# Shaping a minibinder against a tail assembly chaperone

How can a small protein grip a surface where oily and polar groups lie side by side? This site, on a tail assembly chaperone from Pseudoclavibacter, posed that problem. Its helices and loops mixed aromatic and aliphatic side chains with glutamines, threonines and charges. Covering nonpolar surface is generally favorable, but a polar group stripped of its water needs a new partner.

The target sequence was: MTAPRKTTTRRPAAKTAPALVVDEIDLADLDFDNWSEEDEQAALVRLQEELKPKFLIVEKSVAAKFPSGFIIKTSVDIQYDKLTEITAAGEQADDQIMAVLEFLGQGDEVAELQRQGIVSVMAFAQKYFEVWQKVAGAPMGESRGSTGS

The starting design, a two-helix minibinder of 72 residues, was: NLSKKVKLYFFKEKLKFLKAHYLFQKEQTRIIIEHKNGGSSEETEREIEREDRRLERISERNVEQAIEDFEQ

Modelled complex:
Amino acid sequence: MTAPRKTTTRRPAAKTAPALVVDEIDLADLDFDNWSEEDEQAALVRLQEELKPKFLIVEKSVAAKFPSGFIIKTSVDIQYDKLTEITAAGEQADDQIMAVLEFLGQGDEVAELQRQGIVSVMAFAQKYFEVWQKVAGAPMGESRGSTGS
Amino acid sequence: NLSKKVKLYFFKEKLKFLKAHYLFQKEQTRIIIEHKNGGSSEETEREIEREDRRLERISERNVEQAIEDFEQ
């Protein structure tokens, strides 16, 4: 879900006490009175960078380190006979990325992905799809002149 | 509650995701059809084109849904 325990961190402003998973910043020190448009734009840029996993491509795989510190490595080397199973998992992208992980025996990682922020998970799926289709659709239409991978 | 700029950021990220997913499905489907049919032929290309149109419609519907969600 998108509206995290903090989304906006504002929701439970009245419940300041002890849920201190967020100990980098003391909430009482936040300056709500001097927030400018420039401050907001800078924060949006930082948010964009902070929510995305960091990616590497290694050993026929996309490796992703999530903001939480969770690391997953998912192969793009998928056997032909499994492609039909992945497409049959449903038309939704999250179904398909989860099917890939289940097929690769990464069911424990599926459970952990479900605990990550939704923006981060979707960025992971996007990166995996991009890498996979670029590898699978590498230029092959020299005589056709049409491939768009 | 969220600022307009944050809402727009998530909308743009959703659109990038939908495009990546569409291209993944398109390439995946082409490979499956070519392998099933033993390579390229007129009949194979027609089948690929038919599936491309189906996937495109699904992608368009998903984009329309994302627009509706953004405009709520």

All structures and outcomes were computed rather than measured, with each effect read from a comparison of predicted interfaces. In every round, a script made changes to the best binder so far, the incumbent.

## Round 1: E13G and E45A

With E13G and E45A, predicted binding was reduced. Binder Glu13, in the first helix, had formed a salt bridge with target Lys52, while Glu45, in the second, had no lasting contact. Glycine removes that charge and tends to weaken helices, but the variant could not be placed reliably, so the cause remained uncertain.

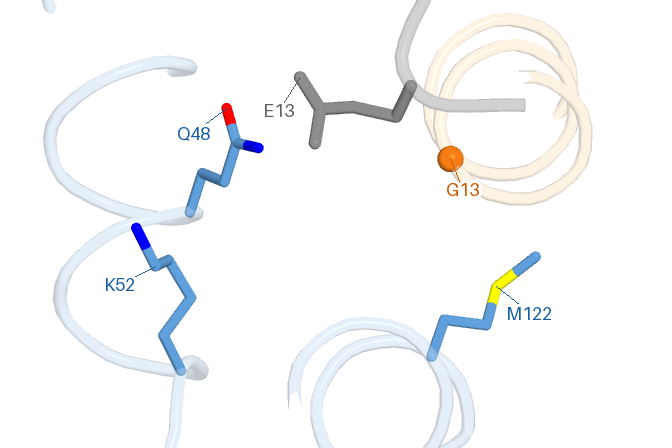
E13G near target Gln48, Lys52 and Met122, with the old side chain gray, the new one orange and target residues blue. These views use one predicted model apiece and draw its polar contacts as dashes; the discussion ignores those that don't recur across predictions.

## Round 2: N1S and K36R

N1S and K36R left predicted binding essentially unchanged, and the starting design stayed. Neither asparagine nor serine engaged the target from the binder's tip, and Arg36, unlike the lysine before it, just grazed target Tyr80. Such conservative swaps at the margins probably had little to alter.

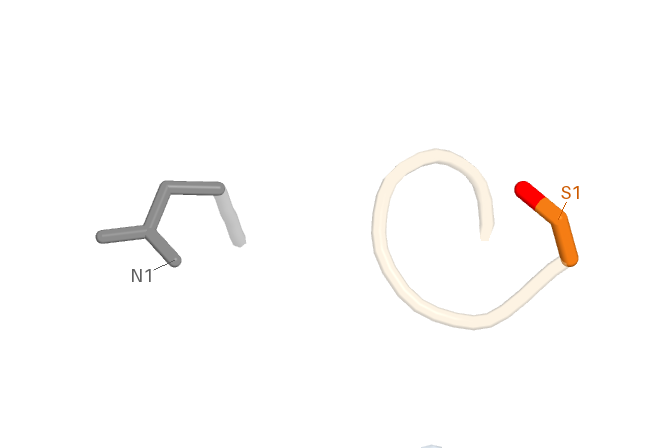
N1S, with the old binder laid onto the new pose and no target residue close enough to draw.

## Round 3: L23S and F24I

The variant carrying L23S and F24I came out behind in the prediction. Binder Leu23 had rested against target Gln133, and Phe24 against target Phe129 and Trp132. No dependable complex emerged afterward. Losing a ring among aromatic neighbors was a plausible cause, though so was trading leucine for small, polar serine.

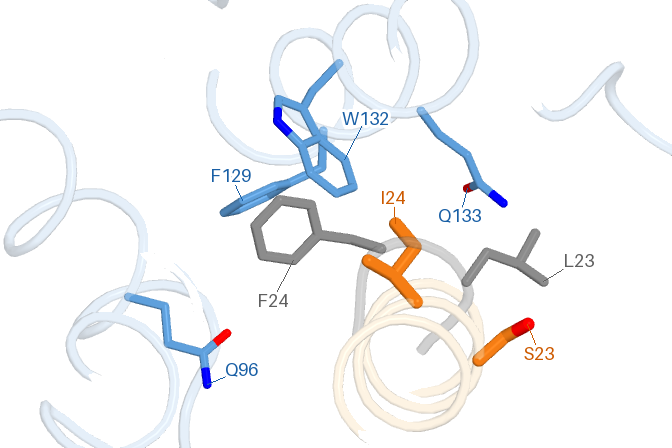
F24I and L23S beside target Gln96, Phe129, Trp132 and Gln133.

## Round 4: Y9F and Q28A

Y9F and Q28A greatly improved predicted binding, and this design became the incumbent. Without its hydroxyl, the binder's ring at position 9 kept target Gln48 and added Val119. Ala28 stayed against target Leu83 and Trp132, giving up the glutamine's contact with Thr87. Elsewhere, binder Ile58 reached target Glu91.

Both changes removed polar groups beside nonpolar surface, which may have made burial cheaper. Having arrived together, neither could take the credit alone.

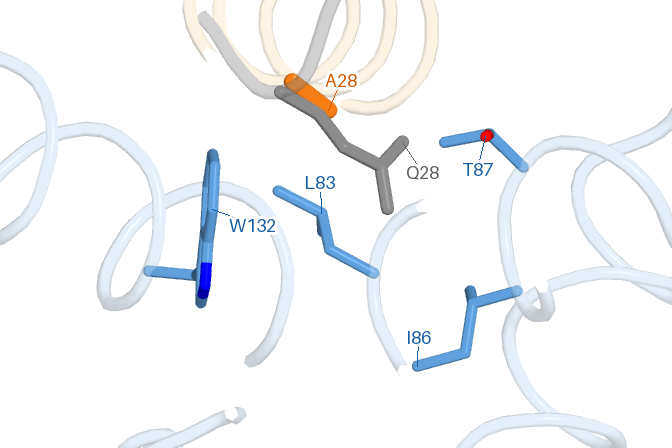
Q28A among target Leu83, Ile86, Thr87 and Trp132.

## Round 5: H21F and S59H

Adding H21F and S59H gave a design predicted to bind better, and it took over as incumbent. Binder His21 had hydrogen-bonded to target Gln96 and touched Gln92, Ala93 and Phe129. Phenylalanine gave up that bond and settled among target Ile86, Ala89, Gln96, Val100 and Phe129, while binder Phe17 gained target Ile97 and Val100.

This largely nonpolar hollow seemed to suit a hydrocarbon ring. Position 59 stayed clear of the target either way, although an indirect contribution could not be excluded.

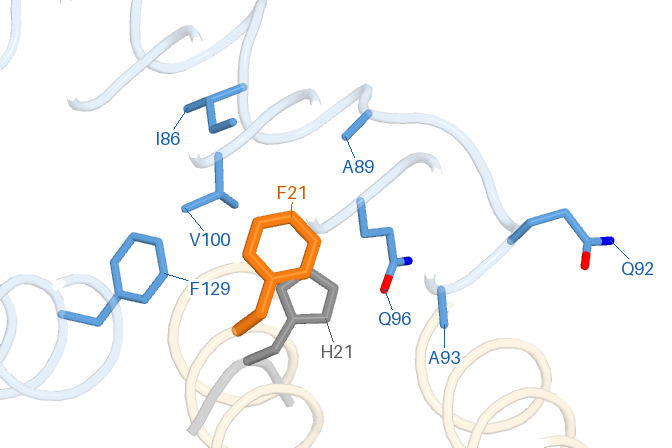
H21F with target Ile86, Ala89, Gln92, Ala93, Gln96, Val100 and Phe129.

## Round 6: L18I and R54E

After L18I and R54E, predicted binding was sharply reduced. Binder Leu18 had touched target Ala93, and Arg54 had formed a salt bridge with target Glu91. Neither replacement kept its contact, and binder Phe17 and Phe21 lost some packing. Isoleucine's earlier branching may have shortened its reach, and the reversed charge would be expected to repel Glu91.

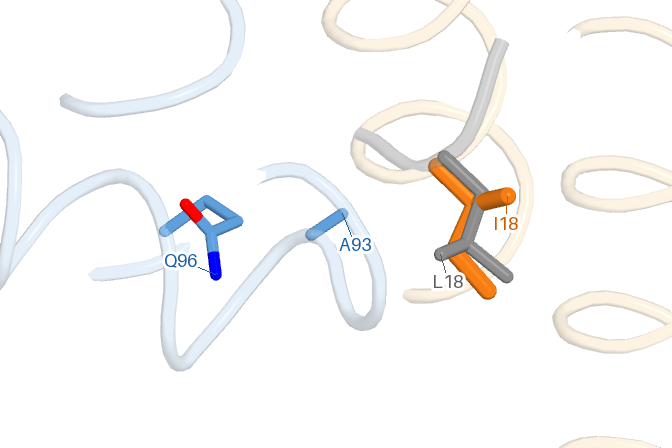
L18I near target Ala93 and Gln96.

## Round 7: A28M and I32T

A28M with I32T fell far behind the incumbent in the prediction. Binder Ile32 had lain across target Tyr80, Leu83, Thr84 and Thr87. Threonine hydrogen-bonded to Tyr80 but lost that packing. Met28 spread from the alanine's contact with target Leu83 to Tyr80, Thr84, Thr87 and Trp132. The wider reach did not rescue the pair, and may have crowded its neighbors.

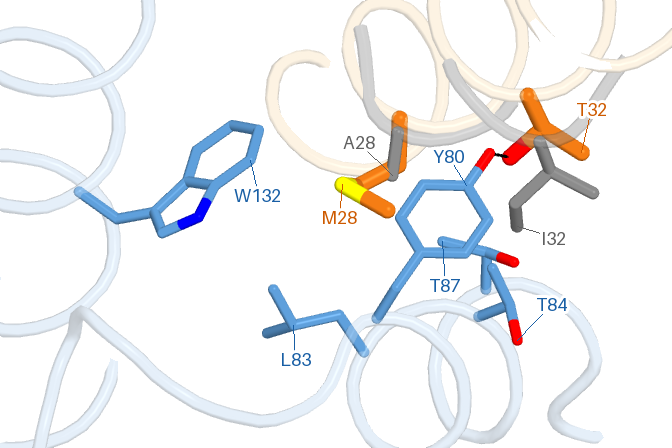
A28M and I32T against target Tyr80, Leu83, Thr84, Thr87 and Trp132.

## Round 8: I32Q and I58L

The design with I32Q and I58L was predicted to bind worse. Binder Gln32 hydrogen-bonded to target Thr84, Thr87 and the Leu83 backbone, but of the isoleucine's packing it kept only Tyr80. Leu58 touched target Glu91 as isoleucine had. Hydrogen bonds that water could also supply were probably poor payment for lost nonpolar contact.

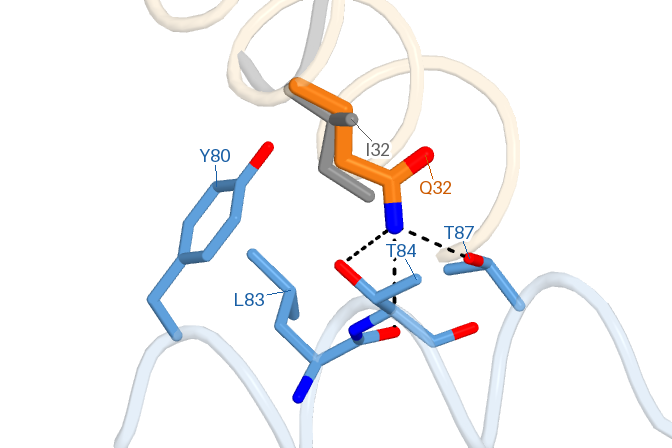
I32Q facing target Tyr80, Leu83, Thr84 and Thr87.

## Round 9: F9K and I32V

F9K and I32V brought a large reduction in predicted binding. Binder Phe9 had covered target Gln48, Leu51 and Val119, whereas lysine touched Val45 and paired with Glu49. The shorter Val32 held target Leu83 and Thr84 but let go of Tyr80 and Thr87, and the binder moved on the target. The new salt bridge apparently could not offset thinner packing at both places.

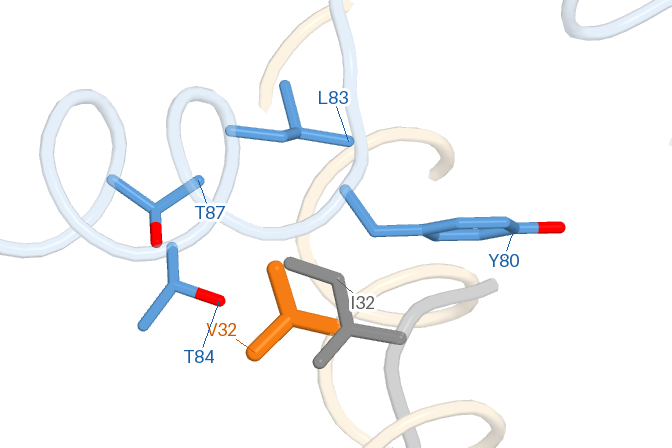
I32V alongside target Tyr80, Leu83, Thr84 and Thr87.

## Round 10: F17V and I58Y

With F17V and I58Y, the binder was predicted to bind much worse. Its Phe17 had nestled among target Ile97, Val100, Met122 and Ala125, of which valine reached only Met122. Tyr58 kept the contact with target Glu91 and added a hydrogen bond to its backbone. An underfilled pocket around position 17 was the likelier problem.

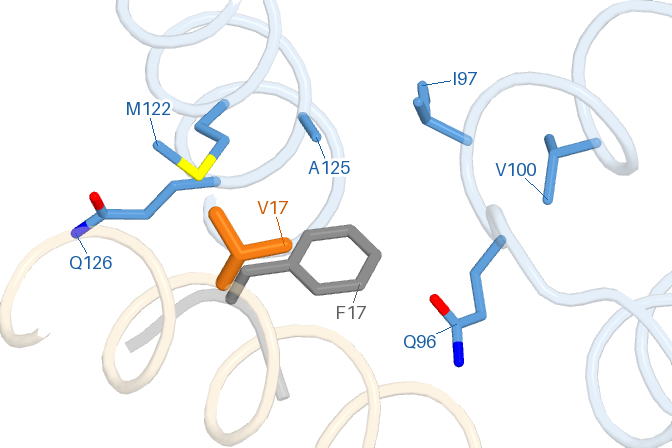
F17V with target Gln96, Ile97, Val100, Met122, Ala125 and Gln126.

## Round 11: H35Q and N62R

The prediction put H35Q and N62R far behind. Binder Asn62, in the second helix, had touched target Ala93 and hydrogen-bonded to Gln96 and the backbones of Glu91 and Ala93. Arginine bonded instead to the target's Gly90 backbone and leaned on Gln96, and the binder repositioned. Gln35 met target Tyr80 as histidine had, so suspicion fell mainly on the lost asparagine network.

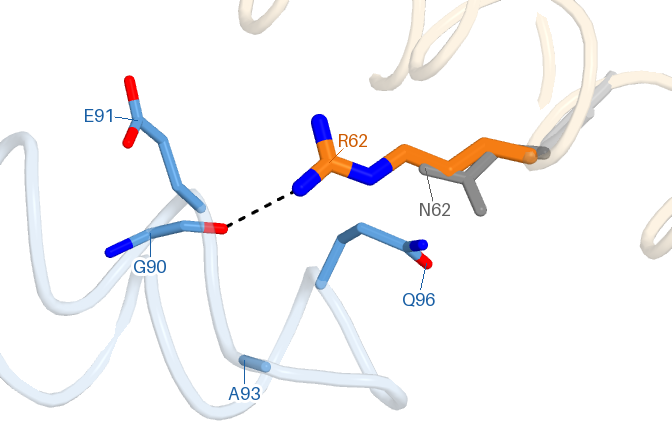
N62R near target Gly90, Glu91, Ala93 and Gln96, with the old binder laid onto the new pose.

## Round 12: F24L and I31M

Predicted binding was greatly reduced by F24L and I31M. In the incumbent, binder Phe24 sat among target Ile78, Leu83, Ile86, Phe129 and Trp132, and Ile31 also touched Trp132. As in the earlier round that removed this ring, the complex could not be modelled with confidence. That hinted at a need for an aromatic side chain, although the second change again clouded the inference.

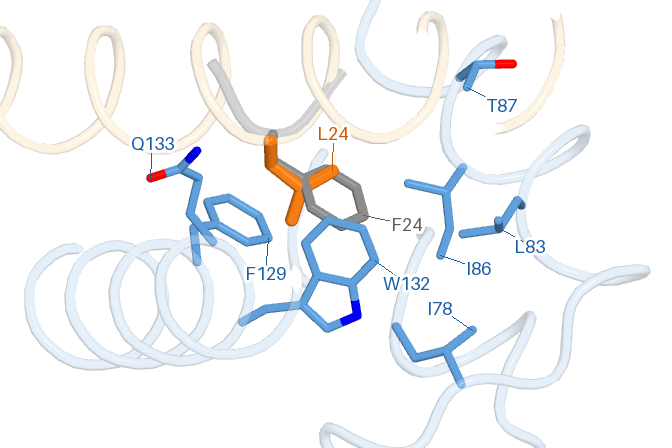
F24L among target Ile78, Leu83, Ile86, Thr87, Phe129, Trp132 and Gln133.

## Round 13: I58M and N62R

Paired with I58M, N62R again came out behind in the prediction, though less severely. Binder Met58 preserved the contact with target Glu91. This time Arg62 retained hydrogen bonds to target Gln96 and the Glu91 backbone, but it lost Ala93, as did binder Leu18. The long side chain seemed able to copy only part of the asparagine's fit.

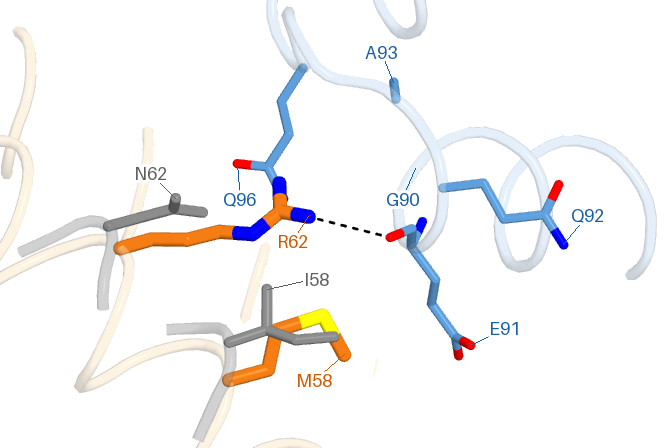
N62R and I58M beside target Gly90, Glu91, Gln92, Ala93 and Gln96.

## Round 14: K16E and N62E

K16E and N62E reduced predicted binding. Binder Lys16 had touched target Gln126 while lying near the like charge of Lys52, and glutamate removed that repulsion but only brushed Gln126. Glu62 touched target Gln96 without any of the asparagine's hydrogen bonds. A carboxylate cannot donate to backbone carbonyls, and this loss may have outweighed any electrostatic relief.

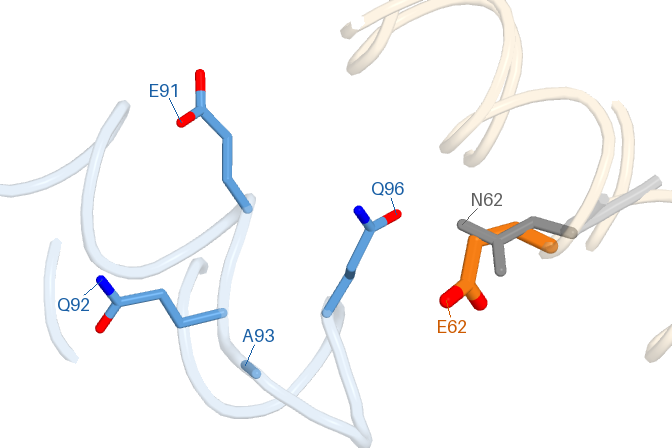
N62E next to target Glu91, Gln92, Ala93 and Gln96.

## Round 15: K5R and N62Q

The variant with K5R and N62Q was predicted to bind worse. Binder Arg5 traded the lysine's contact with target Leu44 for salt bridges to Glu37 and Glu40. Gln62 offered the same amide as asparagine, one carbon farther out, yet merely touched target Gln96 and made no hydrogen bonds. Length therefore appeared to matter as well as chemistry.

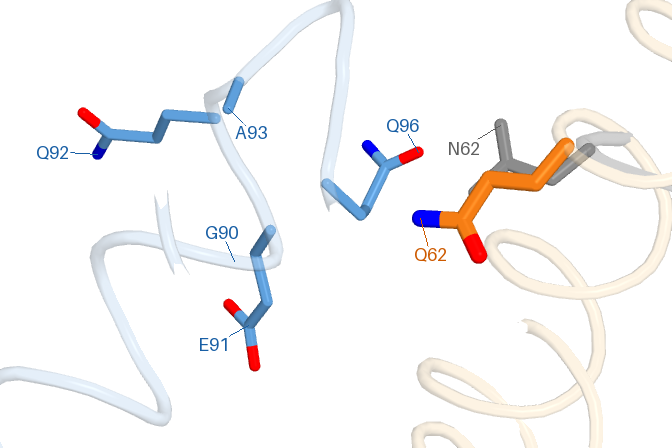
N62Q by target Gly90, Glu91, Gln92, Ala93 and Gln96.

## Round 16: F17Y and Q25S

Under F17Y and Q25S, predicted binding dropped steeply. Binder Tyr17 kept most of the phenylalanine's neighbors and hydrogen-bonded to target Asp95, Gln96 and the Ile97 backbone, but lost Val100. Ser25 no longer made the glutamine's bond to the target's Thr87 backbone. Accommodating the hydroxyl may have pulled the ring from its nonpolar seat, though the shortened position 25 could share the blame.

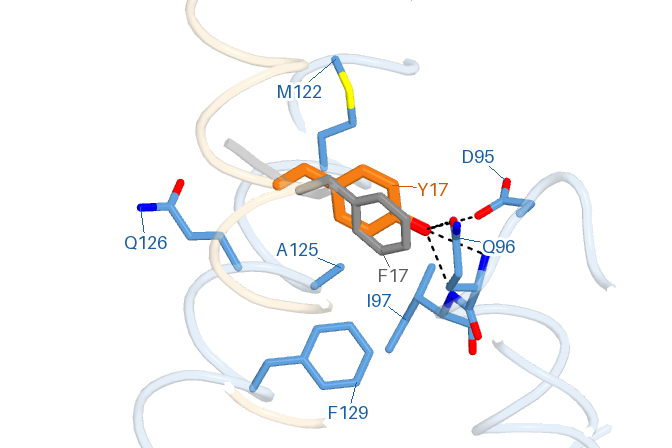
F17Y with target Asp95, Gln96, Ile97, Met122, Ala125, Gln126 and Phe129.

## Round 17: F17S and I58H

F17S and I58H also finished far behind in the prediction. Like valine before it, binder Ser17 kept only target Met122. His58 still touched target Glu91 and added a bond to its backbone. Smaller or more polar, every replacement for Phe17 had lost target Val100, suggesting that this pocket favored a full-sized, wholly nonpolar ring.

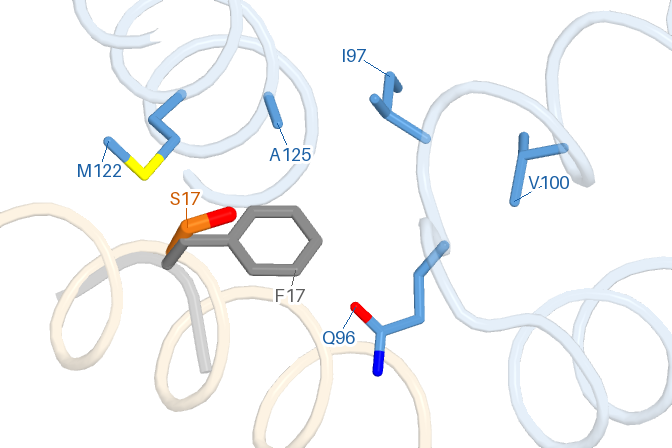
F17S near target Gln96, Ile97, Val100, Met122 and Ala125.

## Round 18: L2F and N62P

The design bearing L2F and N62P was predicted to bind far worse. Binder Phe2 only skimmed target Glu40, where leucine had rested. Pro62 lost the asparagine's hydrogen bonds and scarcely reached target Gln96. Proline has no polar side-chain group and may also have bent the second helix.

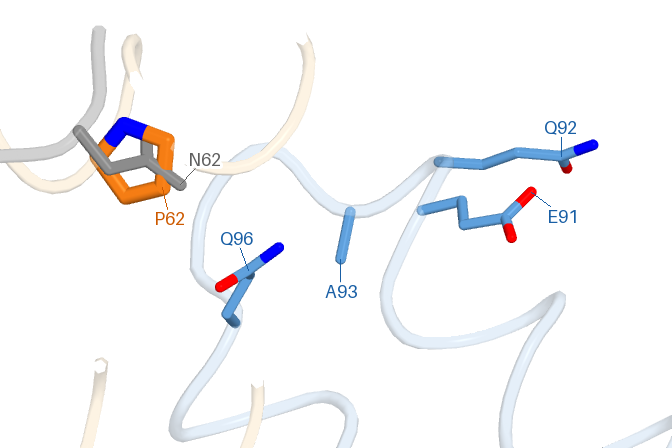
N62P opposite target Glu91, Gln92, Ala93 and Gln96.

## Round 19: A20Q and Q25R

With A20Q and Q25R, predicted binding was about the same, so the incumbent stood. Binder Gln20 touched target Gln126 as alanine had. Arg25 kept the bond to the target's Thr87 backbone and added bonds to the Ala89 and Gly90 backbones, while binder Glu13 and Ile32 gave up contacts. Both positions seemed to tolerate longer side chains, without a net gain.

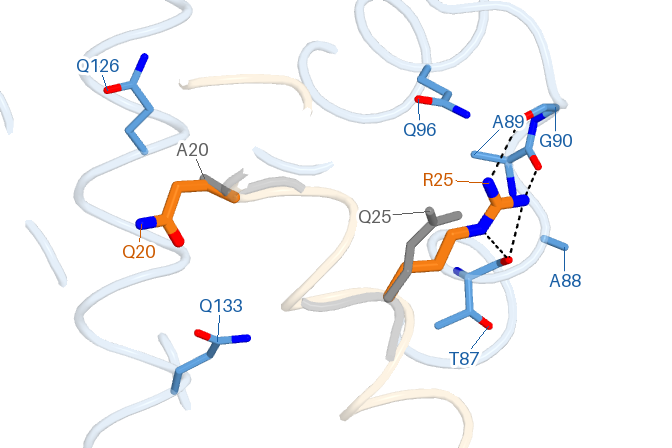
Q25R and A20Q with target Thr87, Ala88, Ala89, Gly90, Gln96, Gln126 and Gln133.

## Y9F, H21F, Q28A and S59H together

The best design was the incumbent from round 5. It was predicted to bind far better than the start, with a confidently modelled interface.

Its sequence was: NLSKKVKLFFFKEKLKFLKAFYLFQKEATRIIIEHKNGGSSEETEREIEREDRRLERIHERNVEQAIEDFEQ

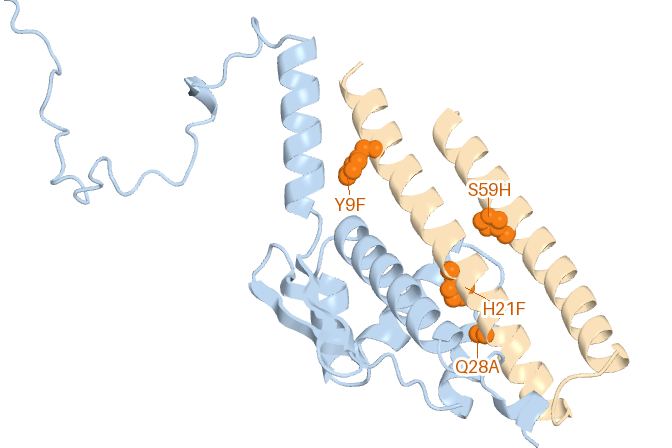
The final complex, with the target pale blue, the binder pale orange and side chains that differ from the start as orange spheres.

What did this target want? Because changes always came in pairs, each preference remained an inference. Above all, the predictions favored a nonpolar stripe along the binder's first helix. Phe9 covered target Leu51 and Val119, Phe17 and Phe21 flanked target Val100, and Phe24 met target Phe129 and Trp132. Farther along, a small Ala28 and a full-sized Ile32 lay against target Leu83.

Around the stripe, the predictions favored keeping well-placed polar groups: binder Glu13 opposite target Lys52, Arg54 opposite target Glu91, and the short amide of Asn62 against the target's Glu91 and Ala93 backbones and Gln96.

The changes to avoid were shrinking the phenylalanines or Ile32, making those positions polar, reversing the charge at binder position 54, and replacing Asn62. Extra hydrogen bonds and salt bridges never brought a design out ahead in the prediction when they came at the expense of that close nonpolar fit.